Target, a holo-[acyl-carrier-protein] synthase from Alicyclobacillaceae: MSAEGETGVILGMGTDVVEIHRIRQAYERYGERLLLRVLAPGELAAAARMVEPRRIEYLAGRFAAKEALAKAAGMGLGRLRMAAVEVRLTPSGLTAVWLDAGMAQAFAGEAWHVSIAHGRTVAVATAIRERRDGAETSGRART

Starting binder, a nanobody: QVQLVESGGGLVQPGRSLRLSCAASGYPIELDSVAWYRQAPGKQRELVASIDFHDRTKYADSVKGRFTISRDNGKNTVYLQMNSLKPEDTAVYYCNVPDIDYWGQGTQVTVSS

The site on the target combined a helical hydrophobic surface (Ile23, Ala26, Tyr30, Leu34, Phe63) with a loop running from Gly76 to Met82 and bearing Leu77. Around these lay basic residues, including Arg22, Arg37 and Lys71, and the acidic Asp16 and Glu67. All structures and binding outcomes here were predicted by computation, and none came from an experiment.

Residues are numbered sequentially along each chain, without an antibody scheme. Every replacement was made in the binder, and each mutant was built on and compared with the reference, the best design up to that point.

The first mutant carried Asp55→Gln in CDR2, where the aspartate had no lasting contact with the target. It ranked about the same, and the starting design remained the reference. The glutamine only grazed the target's Arg22, so little seemed to be gained or lost.

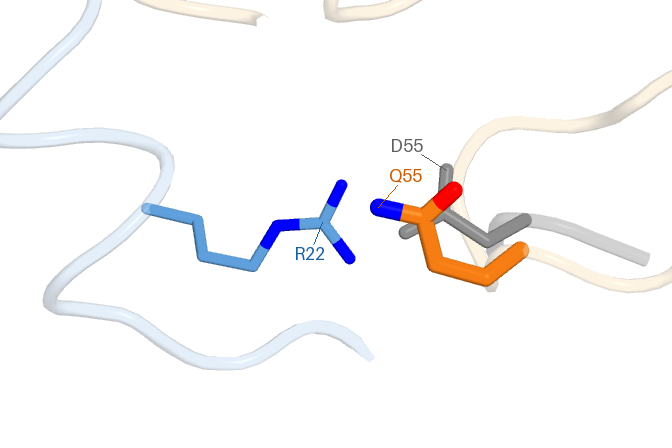
Asp55→Gln beside the target's Arg22, with the old side chain in gray, the new one in orange and target residues in blue. In every panel, a dashed line is a polar contact in that particular model; the text counts only contacts that most of the models share.

Leu31→Gly and Asp32→Gly in CDR1 were combined with Phe53→Leu in CDR2. On the target, Leu31 had rested against Ile23, Ala26, Leu34 and Phe63, Asp32 had formed a salt bridge with Arg37, and Phe53 had touched Val18, Arg22 and Phe63. The mutant was predicted to bind worse and could not be placed reliably. Adjacent glycines probably removed hydrophobic packing and loosened the loop, although no replacement could be blamed individually.

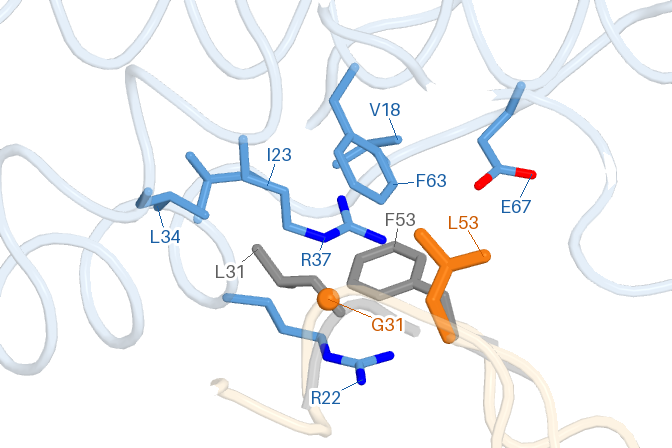
Leu31→Gly and Phe53→Leu, overlaid on the reference pose, near the target's Arg22, Ile23, Leu34 and Phe63.

Another mutant joined Phe53→Leu to Glu30→Asn and, in CDR3, Pro98→Ser. Glu30 had paired with the target's Arg29, while Pro98 had lain against its Leu77 and Gly78. This combination ranked worse, with no dependable binding geometry. Giving up a charge pair and nonpolar surface together may have been too costly.

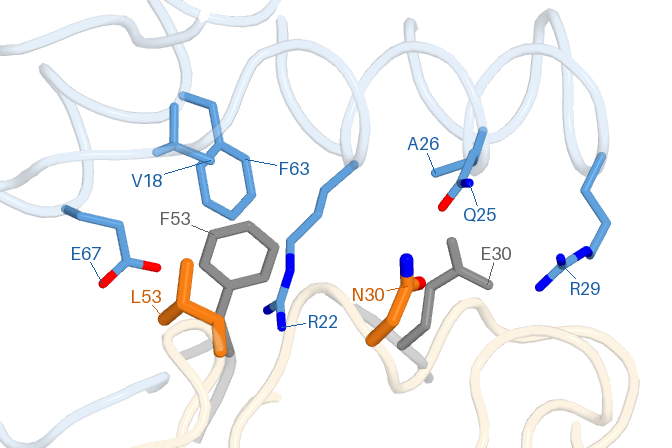
Phe53→Leu and Glu30→Asn near the target's Arg22, Arg29 and Phe63.

Tyr27→His in CDR1 was tested with Phe53→Val. The tyrosine had lain along the target's Arg37 and hydrogen-bonded to it, and Phe53 had supplemented its packing with a backbone hydrogen bond to the target's Arg22. Predicted binding was essentially unchanged, so the reference stayed. His27 still leaned on Arg37, and Val53 kept the backbone bond and the Phe63 contact. Neither the tyrosine hydroxyl nor a ring at position 53 appeared essential.

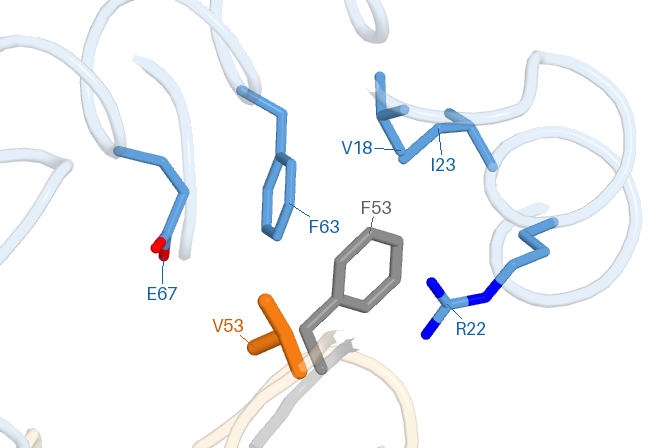
Phe53→Val among the target's Val18, Arg22, Ile23 and Phe63.

Tyr27→Gly, Leu31→Lys and Phe53→Trp together altered the binder's contacts with the target's Arg37 and with the hydrophobic surface around Phe63. The mutant ranked worse, and its position on the target was uncertain. Burying a charged lysine among nonpolar residues was one plausible cause, though the lost ring at 27 or the larger one at 53 could have contributed.

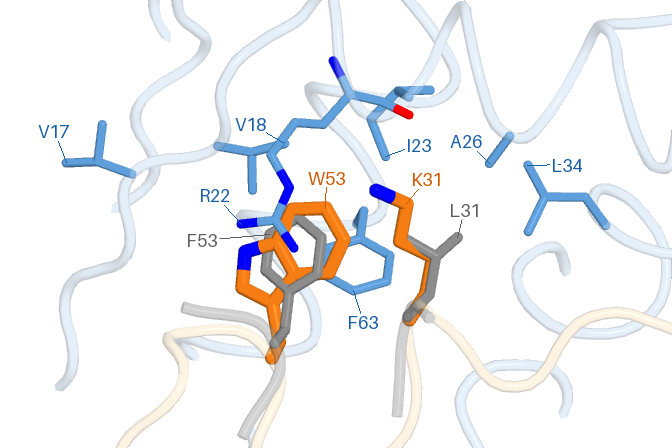
Leu31→Lys and Phe53→Trp near the target's Val18, Ile23, Leu34 and Phe63.

Pro28→Phe and Leu31→Tyr put aromatic rings into CDR1, where the proline had touched the target's Tyr30 and the leucine its Ile23, Ala26, Leu34 and Phe63. Binding was predicted to be worse, and no convincing complex emerged. The larger side chains may have crowded the helices, or the loop may have needed the proline's rigidity.

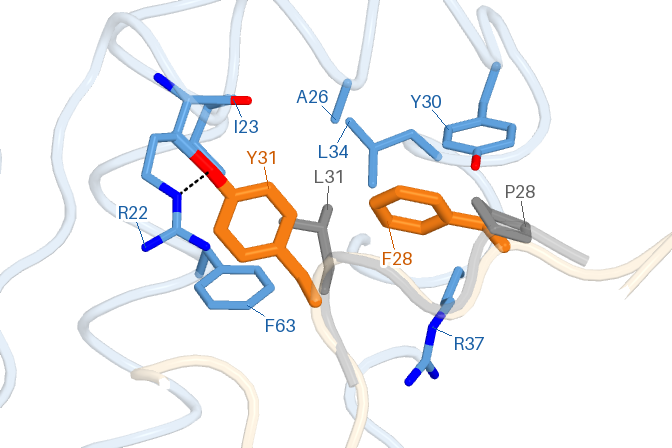
Leu31→Tyr and Pro28→Phe facing the target's Ile23, Tyr30, Leu34 and Phe63.

Glu30→Tyr, made alone, changed the residue salt-bridged to the target's Arg29. It ranked worse and gave no trustworthy pose. Like the earlier asparagine, tyrosine was uncharged, which suggested that an acid suited this position among the target's arginines.

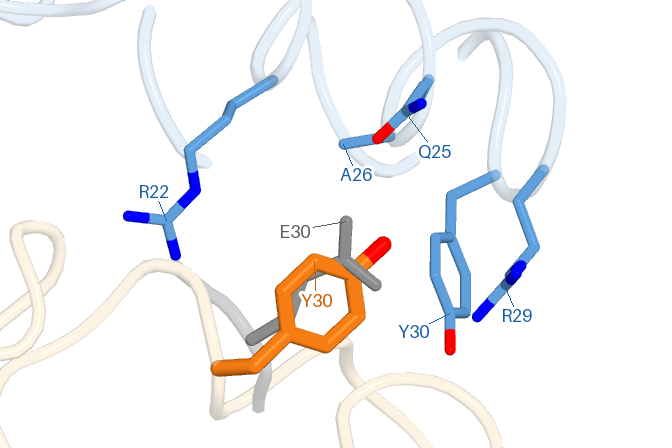
Glu30→Tyr near the target's Arg22, Ala26 and Arg29.

Ser33→Tyr enlarged a CDR1 residue that had touched the target's Leu77. This mutant was predicted to bind worse, and its placement was unresolved. No contacts were available to explain the result, although a hydroxyl projecting so far from the backbone may have lacked a partner.

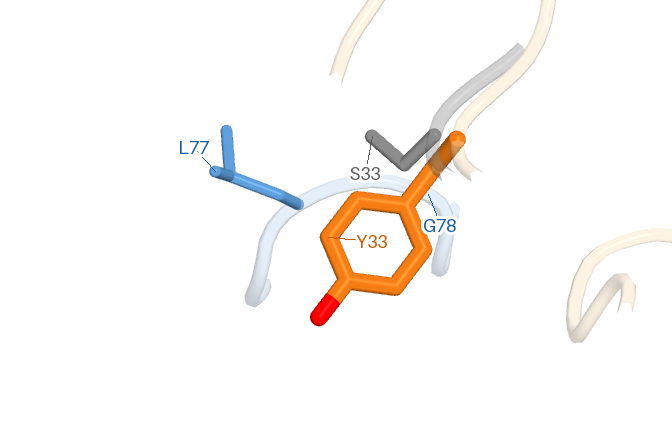
Ser33→Tyr beside the target's Leu77 and Gly78.

Asp99→Arg reversed a charge in CDR3, where the aspartate had formed a salt bridge with the target's Arg37 and touched Gly78. The mutant ranked better and became the reference. Arg99 paired instead with the target's Glu67, hydrogen-bonded to the backbone of Gly78 and Leu80, and packed against Gly78 and Met82. Its long side chain and multiple hydrogen-bond donors probably let it tie helix and loop together as aspartate could not.

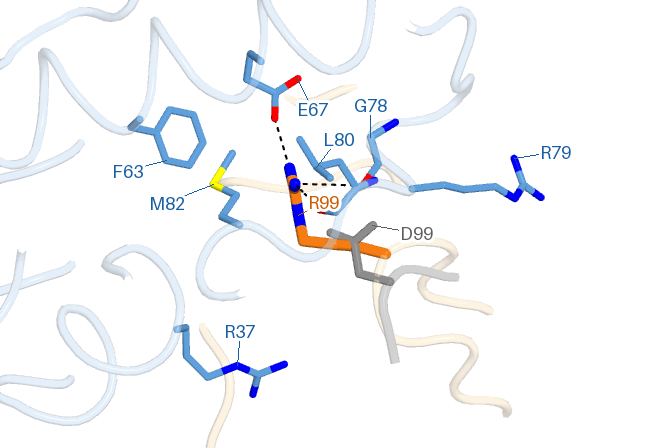
Asp99→Arg among the target's Arg37, Glu67, Gly78, Leu80 and Met82.

On this background, Ser33→Phe was paired with Phe53→His. Ser33 had touched the target's Leu77, and Phe53 now lay against its Asp16, Val18, Phe63 and Glu67. Predicted binding was better, and both replacements were carried forward. Phe33 covered Leu77 and Gly78, while His53 added a hydrogen bond to Asp16 and kept the backbone bond to Arg22. A nonpolar ring plausibly suited the leucine, and a polar ring the acids, but their contributions were not separated. Tyrosine at 33 had been tested in a different background, so its hydroxyl was only one possible reason for the contrast.

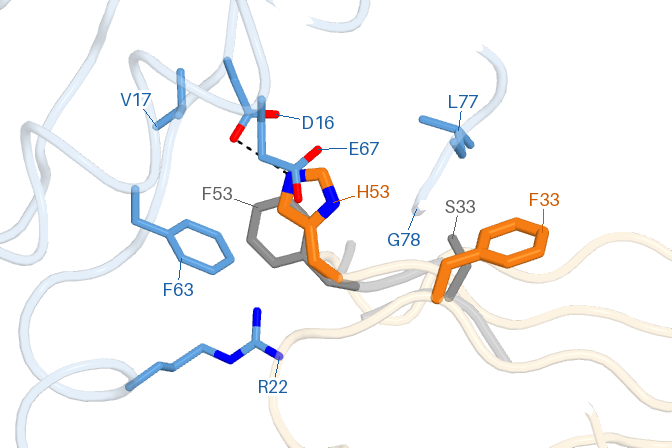
Phe53→His and Ser33→Phe with the target's Asp16, Phe63, Glu67, Leu77 and Gly78.

Ile29→Phe in CDR1 and Asp52→Pro in CDR2 changed residues that only brushed the target's Arg37 and Leu77, respectively. The mutant ranked far worse. Neither new residue made a persistent contact, and the binder's Pro28 and Glu30 lost backbone hydrogen bonds to Arg37. The cost was probably indirect, with a bulky ring or a restrictive proline reshaping the loops.

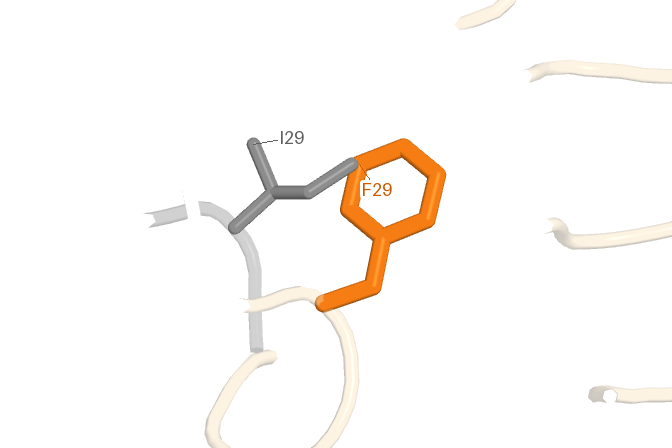
Ile29→Phe, with no target residue near enough to be drawn.

Pro28→Asp was combined with Asp55→Tyr. In the current reference, Pro28 packed against the target's Tyr30 and Arg33, and Asp55 had acquired a salt bridge to its Arg22. Binding was predicted to be far worse. Asp28 kept the Tyr30 contact but lost Arg33, Tyr55 scarcely reached Arg22, and neighboring CDR1 contacts disappeared. Either a less rigid loop or the missing charge pair could have been responsible, although glutamine at 55 had been tolerated before that pair formed.

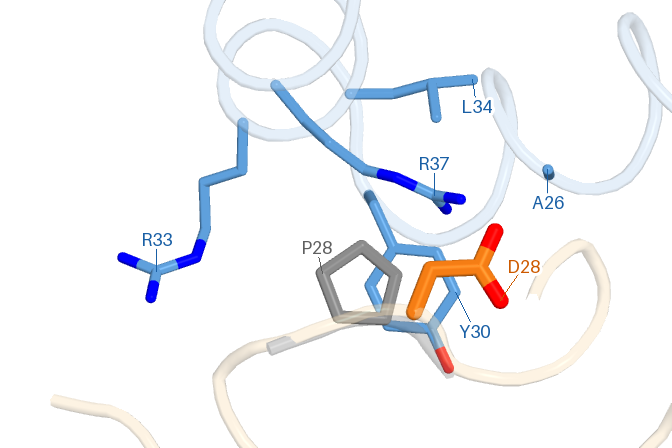
Pro28→Asp near the target's Ala26, Tyr30, Arg33 and Arg37.

Leu31→Tyr returned, this time with Asp52→Phe. Leu31 had been nestled against the target's Arg22, Ile23 and Phe63, while Asp52 lay at the fringe of Leu77. This pair ranked far worse and yielded no reliable complex. Every mutant lacking Leu31 had fared poorly, consistent with a snug aliphatic fit, but each had also carried other replacements.

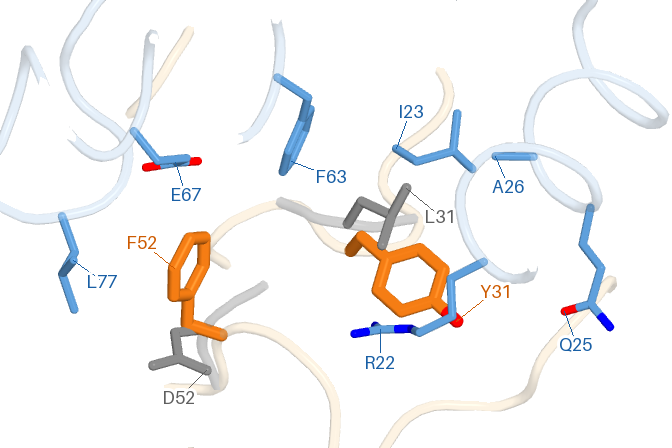
Leu31→Tyr and Asp52→Phe, overlaid on the reference pose, near the target's Arg22, Ile23, Phe63 and Leu77.

Phe33→Glu exchanged the ring lying on the target's Leu77 and Gly78 for an acid. The mutant was predicted to bind far worse, with no well-defined pose. A carboxylate would be costly to strip of water against leucine, which supported a preference for a nonpolar side chain here.

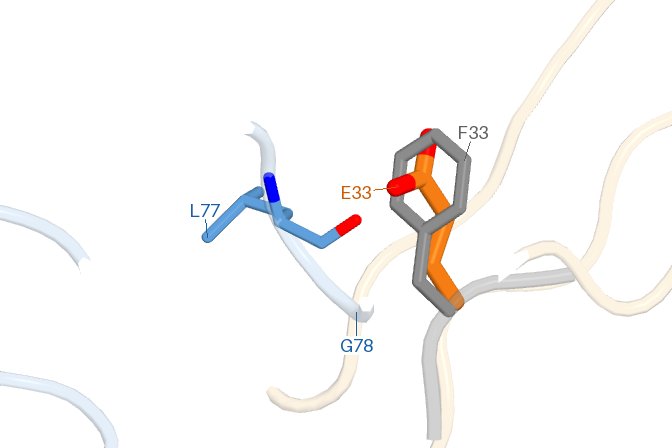
Phe33→Glu beside the target's Leu77 and Gly78.

Ile29→Val, Asp32→Ala and Pro98→Val were introduced together. On the target, Ile29 had grazed Arg37, Asp32 had formed a salt bridge with it, and Pro98 had come to rest on Arg79. The mutant ranked far better and became the reference. Val29 and Ala32 made no stable target contacts, but Val98 packed against Leu77 and the whole binder shifted. Its Val2 reached the target's Arg37 and its Pro28 gained Ala26 and Leu34, while its Glu30 let go of Arg29. Closer nonpolar packing may have outweighed the lost salt bridges, though no single replacement could be credited.

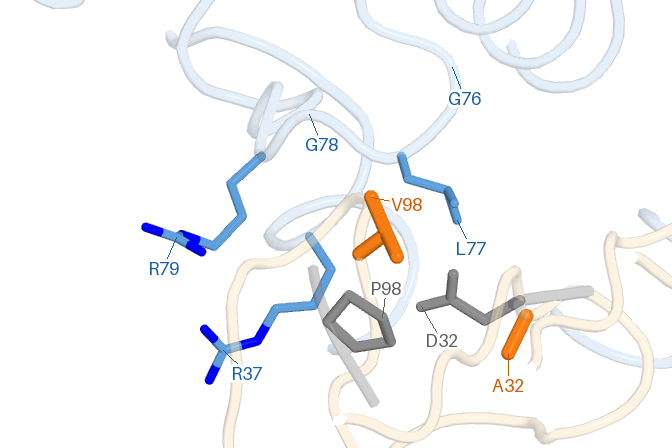
Pro98→Val and Asp32→Ala near the target's Arg37, Leu77 and Arg79.

Arg99→Asp restored the original residue at a position where arginine paired with the target's Glu67, touched Met82 and hydrogen-bonded to the loop backbone. The reversion ranked far worse, and the binder could no longer be positioned with confidence. Aspartate probably could not replace those bonds and would have been repelled by Glu67, with the Arg37 pairing it once made apparently offering no rescue.

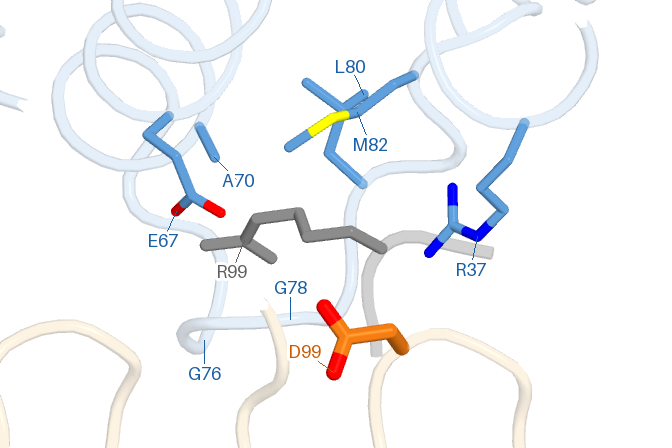
Arg99→Asp among the target's Glu67, Gly76, Gly78 and Met82.

The best design overall thus carried Ile29→Val, Asp32→Ala, Ser33→Phe, Phe53→His, Pro98→Val and Asp99→Arg. It was predicted to bind far better than the starting nanobody, through a confidently modelled interface.

Final binder: QVQLVESGGGLVQPGRSLRLSCAASGYPVELAFVAWYRQAPGKQRELVASIDHHDRTKYADSVKGRFTISRDNGKNTVYLQMNSLKPEDTAVYYCNVVRIDYWGQGTQVTVSS

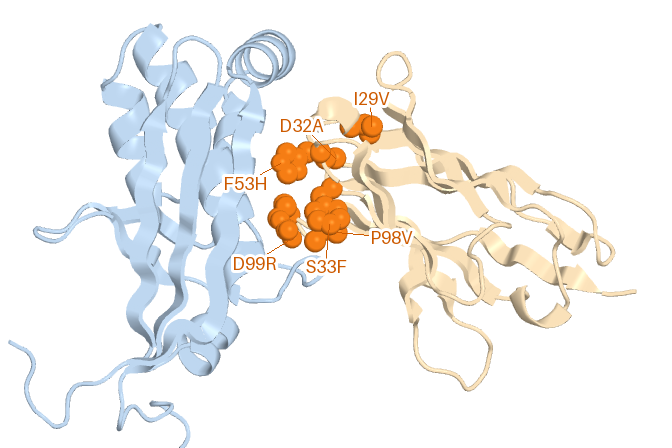
The final complex, with the target in pale blue, the binder in pale orange and side chains that differ from the start as orange spheres.

The predictions most clearly favored arginine at binder position 99, reaching the target's Glu67 and the adjacent loop backbone. They also favored nonpolar cover for the target's Leu77, supplied by Phe33 and Val98, and retention of Pro28 and Leu31 against the hydrophobic helices. Histidine at 53 suited the target's Asp16, and an acid at 30 suited its arginines, finally pairing with Arg22. The target's Arg37 did not require an acidic partner, since the binder's Val2, Tyr27, Ile100 and Tyr102 could pack around it. The predictions argued against acid at 33 or 99 and tyrosine at 30 or 33 and, less certainly because the replacements came in groups, against glycine, charge or rings at 31, bulk at 29, and the loss of Pro28 or Asp52.